Biochemist: The target is PndC, a post-segregation killing protein from Enterobacteriaceae, and the binder is a nanobody.

Target sequence: MTVSSTISVFCRDGVFRTVYCHLHGEPTWNGRILHTNYATGQLAEALVEHGDIRCLGPRCDKSAGHTLQNPVDGVTAYYGRDSGFRMDSEAREYRSFMEAIATESTEEVRFH

Starting nanobody: EVQLVESGGGLVQAGGSLRLSCVASGIIIGDHPMAWYRQPPGNERDWVATILRKRLNYADSVKGRFTVSRDNAKNTLYLQMNSLEPEDTATYYCWDFDAVIWGQGTLVTVSS

Predicted structure:
Amino acid sequence: MTVSSTISVFCRDGVFRTVYCHLHGEPTWNGRILHTNYATGQLAEALVEHGDIRCLGPRCDKSAGHTLQNPVDGVTAYYGRDSGFRMDSEAREYRSFMEAIATESTEEVRFH
Amino acid sequence: EVQLVESGGGLVQAGGSLRLSCVASGIIIGDHPMAWYRQPPGNERDWVATILRKRLNYADSVKGRFTVSRDNAKNTLYLQMNSLEPEDTATYYCWDFDAVIWGQGTLVTVSS
């Protein structure tokens, strides 16, 4: 059974941007990656910039050859950016964390 | 061993309805992000609809006419197609973003 989570980032423009993280979404595992690699507001905003996440990794910039079919170790896999197919997977914007939880209906890993 | 098998395609007159099925074997689809795509004759594969947990997204051309649903007890993804138009003629494919596999496709022909 896959454990999934939601990552919500309070961005500088005053909104929460929320993405889904499906594979390896265990809160303690993802929490450690987030705190180690995405600890500043700028890094957290970059993480959610590409939308919903299949698998969270320490780096989020796209490496050459990185796809869902052939993921590069340590690189975050995004459903939209890395699929090679059109898909609406953009981050969702909310005015409050409670609105994000109510709408996303999953276990949350919150940033900021 | 892992397969997605689409069925339910056929010839239908404009204005008609069809329900496509995508039965998974060798995996449990659970809450996997999944999508329907279609390939019109002589064209590229186009996105139709996505299910991502509880969120459903549709291409503008099918919104209001097509509905995606999932029955986990049957390990099956569905596409209900209403008010079919000749431009809906295509081979329809089921895609699983987590298993990273396609189905073999089912042909839908809509005659005027």

Where does the nanobody sit?

Structural biologist: On a site made mostly of loops, mixing aromatic, polar and charged side chains. All structures and binding effects here are computed predictions, not laboratory measurements. Numbering runs sequentially along each chain, with no antibody scheme. Each round modifies the best design so far, which we call the reference.

Biochemist: Is predicted binding worse or better with H32Q and F97Q together?

Structural biologist: Worse. In the reference, binder Phe97 in CDR3 lies against target Tyr79, Ser83 and Met87, while His32 in CDR1 only grazes target His22. The variant cannot be placed reliably. Losing an aromatic ring from a largely nonpolar patch is a plausible cause, but this round cannot separate the changes.

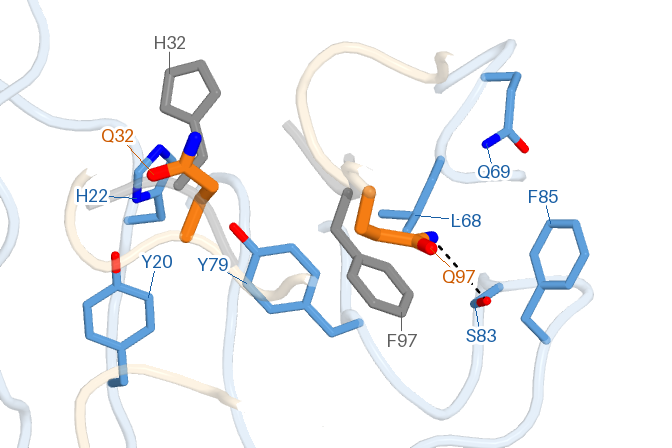
F97Q and H32Q near target His22, Tyr79, Ser83 and Phe85, with old side chains gray, new ones orange and target residues blue. Only one of the repeated predictions is pictured each time, with dashes for its possible hydrogen bonds; some don't hold up in repeat predictions, and the text doesn't count them.

Biochemist: Is modelled binding diminished in the L52I variant?

Structural biologist: No, it is about the same. This CDR2 side chain trades contact with target Asp52 and Met87 for contact with Tyr20, apparently an even exchange. A tie leaves the reference as it is.

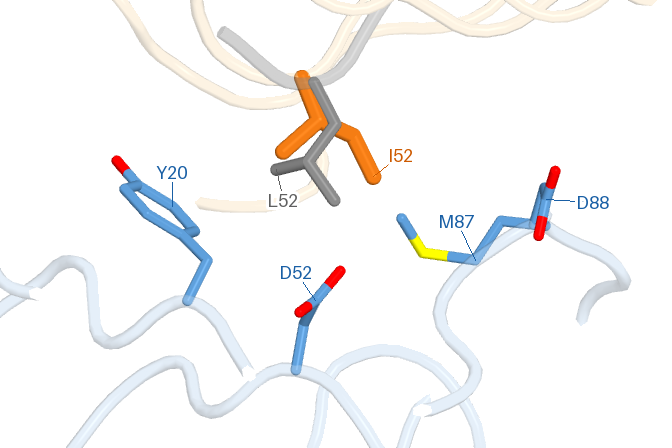
L52I beside target Tyr20, Asp52 and Met87.

Biochemist: Is the variant with R53F and F97Y predicted to bind more tightly than the reference?

Structural biologist: No, binding is essentially unchanged. In CDR2, Phe53 still meets target Tyr20 and adds Ser4, but lacks arginine's hydrogen bond to the target Glu104 backbone. Binder Arg55 gains a salt bridge to that glutamate. Binder Tyr97 keeps target Tyr79 and Met87 while losing Ser83, suggesting another aromatic ring can serve there.

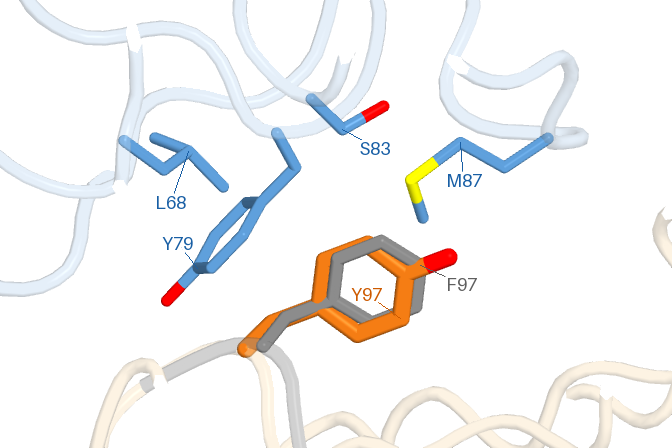
F97Y among target Leu68, Tyr79, Ser83 and Met87.

Biochemist: Does D98W make computed binding worse or better?

Structural biologist: Neither. Asp98 in CDR3 hydrogen-bonds to target His22 and Tyr79. Tryptophan gives up those bonds and spreads across target Thr2, His22, His24 and Arg54. Binder Asp31 gains a hydrogen bond to target His22, while binder Phe97 loses its backbone bond to target Arg54. The gains and losses seem to cancel.

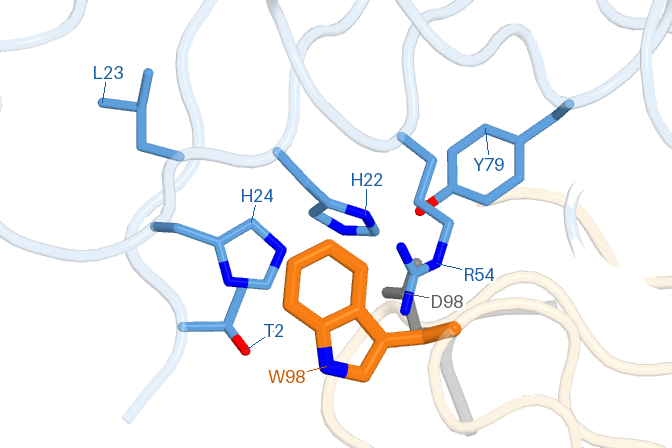
D98W with target Thr2, His22, His24, Arg54 and Tyr79.

Biochemist: Is predicted binding diminished with P33F and R55K?

Structural biologist: Yes, diminished. Pro33 in CDR1 rests against target Tyr79, and Arg55 in CDR2 forms a salt bridge with target Asp52. The variant has no dependable bound arrangement. Phenylalanine might be too bulky, or lysine might bridge less well, but neither change can be singled out.

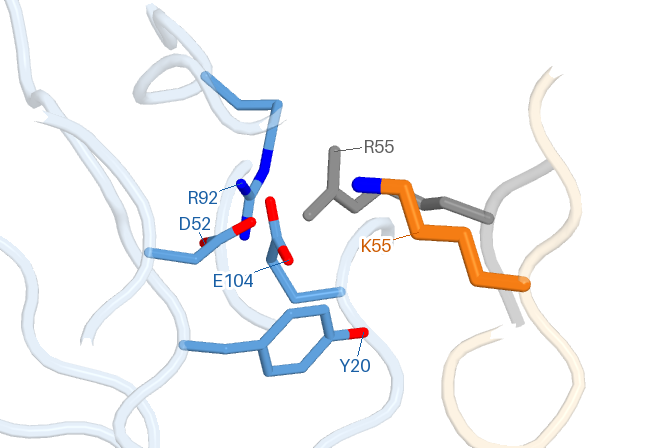
R55K near target Tyr20, Asp52, Arg92 and Glu104.

Biochemist: Is the D98R variant expected to bind more tightly?

Structural biologist: No, more weakly. Its placement is too uncertain to read new contacts. Binder Asp98 sits by target Arg54 and bonds to His22 and Tyr79, so a long, positive replacement could both break those bonds and bring repulsion.

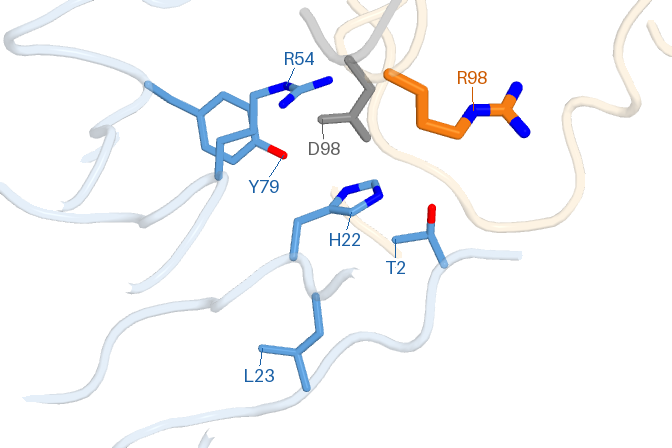
D98R beside target His22, Arg54 and Tyr79.

Biochemist: Is modelled binding worse or better with R53G and K54G?

Structural biologist: Neither; it is unchanged. Binder position 53 loses its hydrogen bond to target Glu104 and most of its contact with Tyr20. Its CDR2 neighbour Lys54 has no steady contact to lose, and glycine there just brushes target Ser105. Binder Trp47 and Leu52 pick up target Met87 and Tyr79 respectively, while binder Asp98 stops resting against that tyrosine.

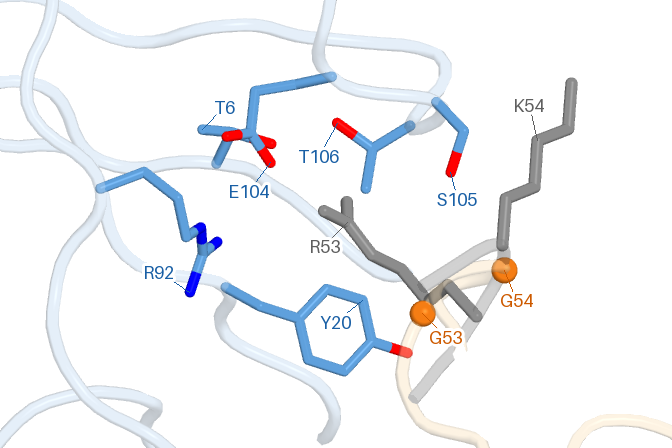
R53G and K54G near target Tyr20, Glu104, Ser105 and Thr106.

Biochemist: Does D98K diminish predicted binding?

Structural biologist: Yes, and again no trustworthy complex emerges. Lysine and arginine both do worse at binder position 98, whereas bulky, neutral tryptophan is tolerated. That points to positive charge near target Arg54 as a likelier problem than size.

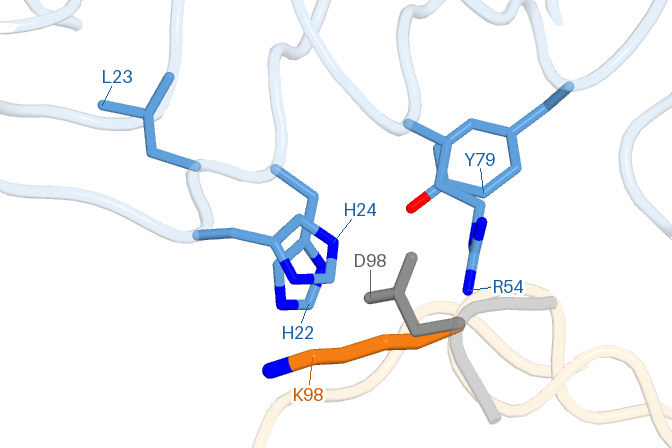
D98K with target His22, His24, Arg54 and Tyr79.

Biochemist: Does the R55W variant bind more tightly in the predictions?

Structural biologist: No, about equally. The salt bridge to target Asp52 goes, but so does the positive charge close to target Arg92. Tryptophan lies along target Arg92, Thr103 and Glu104, hydrogen-bonding to the glutamate, and binder Lys54 bonds to the target Thr103 backbone. The salt bridge looks replaceable when other contacts compensate.

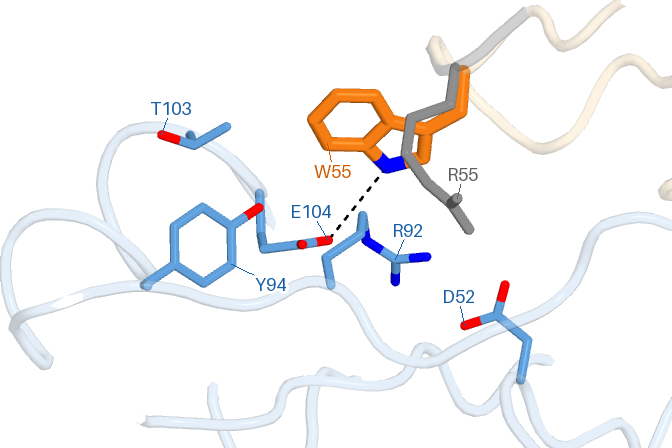
R55W among target Asp52, Arg92, Thr103 and Glu104.

Biochemist: Is computed binding worse or better with H32Q alone?

Structural biologist: Neither, so the starting design remains the reference. Glutamine skims target His22 just as histidine does, though binder Phe97 loses its backbone bond to target Arg54. Since H32Q is tolerated alone, F97Q is the likelier cause of the first round's loss.

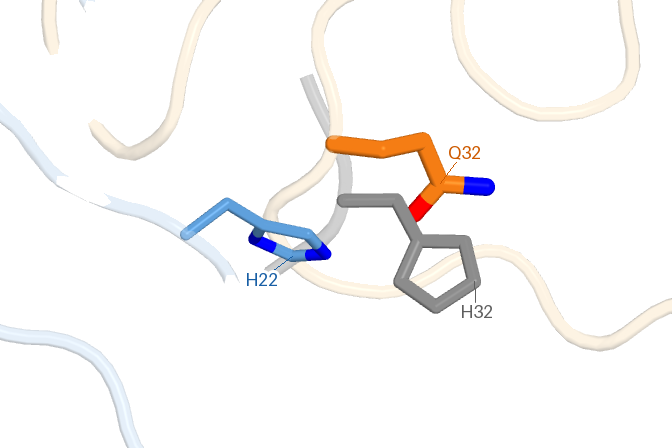
H32Q beside target His22.

Biochemist: Is predicted binding diminished with P33V and L52I?

Structural biologist: No, it is greatly enhanced, and this becomes the reference. Binder Val33 keeps proline's contact with target Tyr79, while binder Ile52 moves from target Asp52 and Met87 to Tyr20 and Ser89. Framework Trp47 gains target Met87, and binder Asn57 hydrogen-bonds to the target Asp88 backbone. Hydrogen bonds from binder Phe97 to target Arg54 and from binder Asp98 to target His22 are lost.

L52I alone is neutral, so the gain presumably needs Val33, by itself or in partnership. Replacing a rigid proline may let the loops settle differently, but the contacts do not fully explain so large an effect.

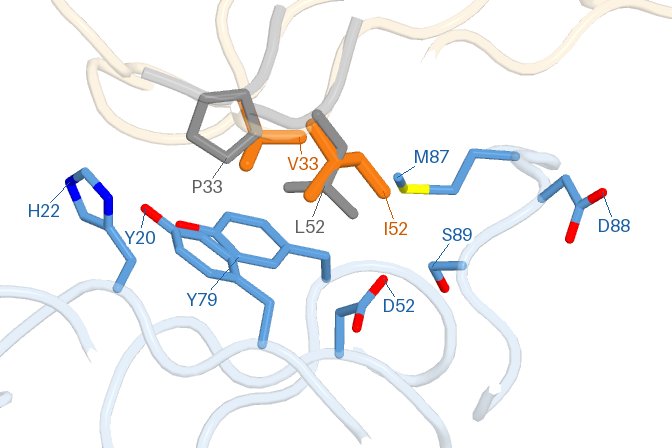
L52I and P33V with target Tyr20, Tyr79, Met87, Asp88 and Ser89.

Biochemist: Is the V100F variant predicted to bind more tightly than this new reference?

Structural biologist: Yes, more tightly, and the change is kept. Valine at this CDR3 position meets only target Gln69, whereas phenylalanine also reaches Leu68. Binder Phe97 gains contact with target Phe85 too. The larger ring probably buries nonpolar surface beyond valine's reach.

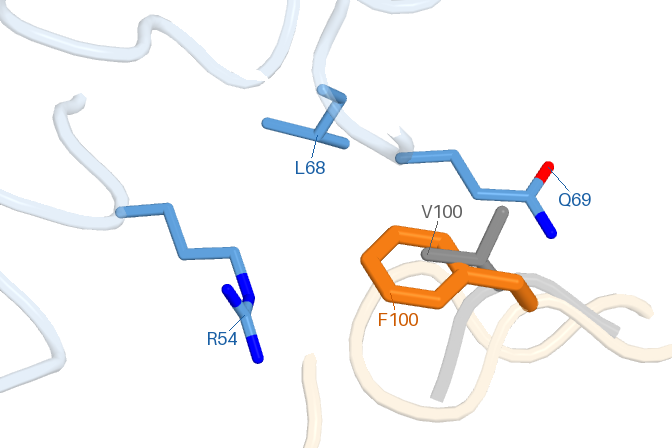
V100F near target Arg54, Leu68 and Gln69.

Biochemist: Is modelled binding worse or better with N57T?

Structural biologist: Neither, so Asn57 stays in CDR2. Threonine still touches target Asp88 but loses the hydrogen bond to its backbone, while binder Phe100 gains contact with target Arg54. That bond appears either modest in value or compensated.

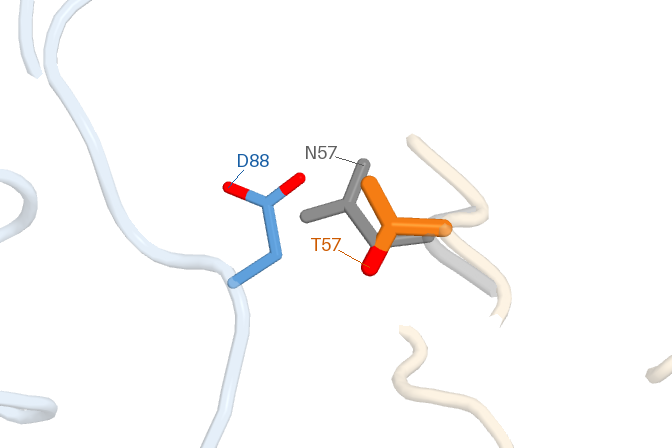
N57T beside target Asp88.

Biochemist: Is expected binding diminished in the D31G variant?

Structural biologist: No, it holds level, and the reference stands. Asp31 in CDR1 hydrogen-bonds to target Thr2, while glycine has only glancing contact with target Tyr20 and His22. Binder Phe100 again picks up target Arg54. The lost bond seems dispensable.

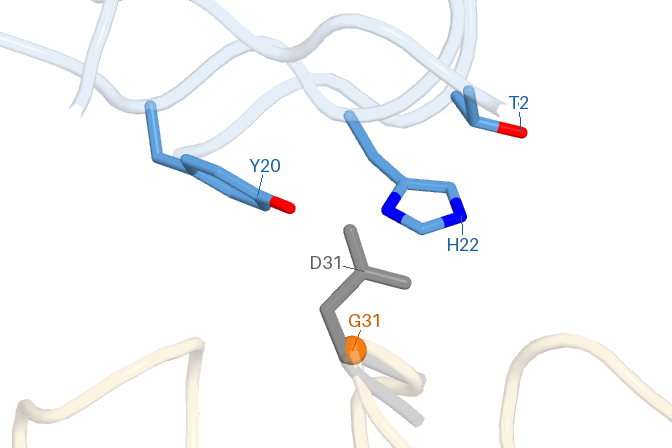
D31G near target Thr2, Tyr20 and His22.

Biochemist: Does R53G by itself give tighter predicted binding?

Structural biologist: Yes, and it joins the reference. Binder Arg53 leans on target Tyr20 and Thr106, whereas glycine scarcely reaches the tyrosine, and binder Ile52 loses target Ser89. However, target His22 gains a contact from binder Asp31 and recovers its hydrogen bond with binder Asp98. Removing the long side chain may let the other loops seat better. The earlier tie involving R53G includes K54G and lacks the changes adopted since, so context seems to matter.

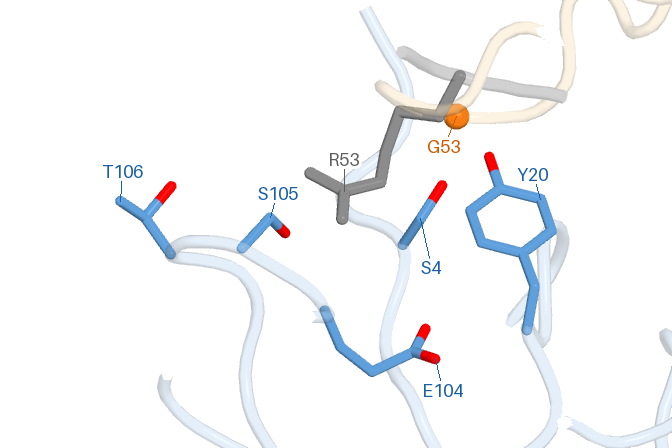
R53G with target Tyr20, Glu104, Ser105 and Thr106.

Biochemist: Is computed binding worse or better with D31Q?

Structural biologist: Worse, so it is dropped. Binder Asp31 now rests against target His22. Glutamine replaces that contact with a backbone hydrogen bond to the same histidine, and binder Phe97 loses target Phe85. The longer side chain may shift the fit enough to disturb aromatic packing elsewhere.

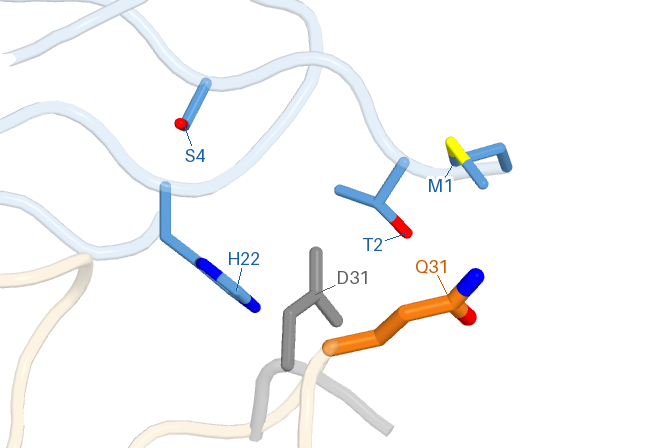
D31Q near target Met1, Thr2, Ser4 and His22.

Biochemist: Does D31N diminish modelled binding?

Structural biologist: No, it is about the same, and aspartate stays. Asparagine only brushes target Tyr20 and His22, while binder Asp98 settles against that histidine. With asparagine tolerated here and glycine earlier, glutamine's length is a likelier drawback than its lack of charge.

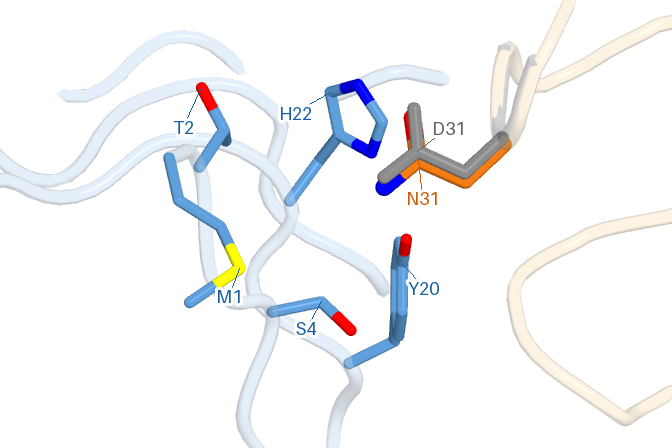
D31N beside target Thr2, Tyr20 and His22.

Biochemist: Is the I52F variant predicted to bind more tightly than the reference?

Structural biologist: No, far more weakly. Phenylalanine retains isoleucine's contacts with target Tyr20 and Asp52 and adds Tyr79 and Met87. Binder Val33 gains target His22, but binder Asp98 no longer lies against target Tyr79. The ring may crowd that tyrosine, though the contacts alone do not account for so large a loss. Touching more residues need not mean fitting better.

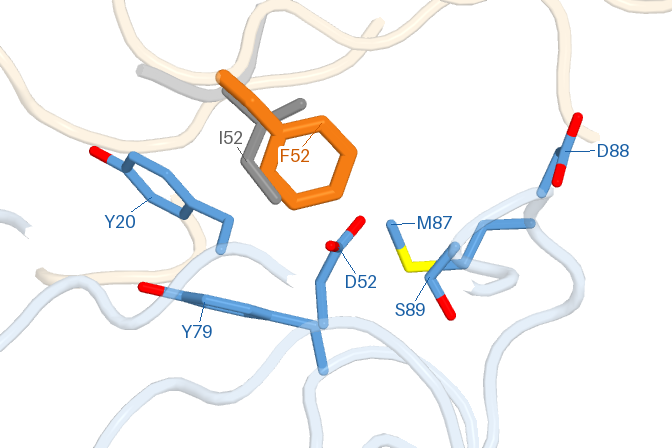
I52F among target Tyr20, Asp52, Tyr79 and Met87.

Biochemist: Which design comes out best overall?

Structural biologist: The one carrying P33V, L52I, R53G and V100F. It is predicted to bind far better than the start, with a confidently modelled interface.

Final sequence: EVQLVESGGGLVQAGGSLRLSCVASGIIIGDHVMAWYRQPPGNERDWVATIIGKRLNYADSVKGRFTVSRDNAKNTLYLQMNSLEPEDTATYYCWDFDAFIWGQGTLVTVSS

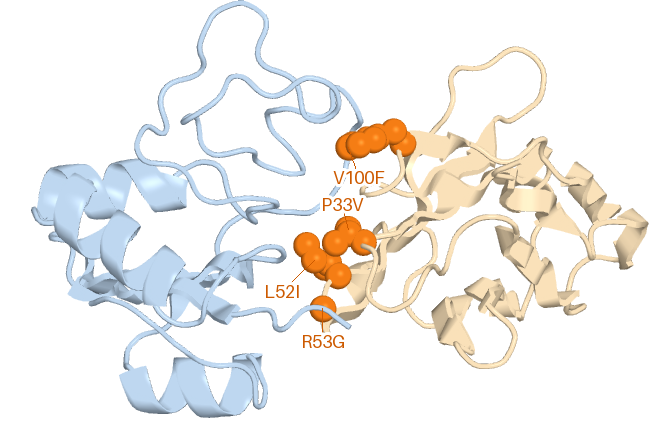
The whole final complex, with the target pale blue, the binder pale orange and side chains that differ from the start as orange spheres.

Biochemist: What does this target want from a binder?

Structural biologist: The predictions favor an aromatic core. Binder Phe97 meets target Leu68, Tyr79, Ser83, Phe85 and Met87, and binder Phe100 extends the cover over target Leu68 and Gln69. Binder Tyr37, Trp47, Trp95 and Trp102 line the target loop from Phe85 to Asp88, although no round varies them.

Around that core, they favor compact side chains on the binder: valine at 33 together with isoleucine at 52, and glycine at 53 in that setting. Polar contacts come from binder Asp98, which engages target His22, Tyr79 and Arg54, from binder Arg55 to target Asp52, and from binder Asn57 to the target Asp88 backbone. Each of these tolerates a replacement, without predicted gain.

On the binder, the predictions disfavor positive charge at 98, phenylalanine at 52, glutamine at 31 and probably the loss of the aromatic ring at 97. P33F with R55K is also disfavored, though only as a pair.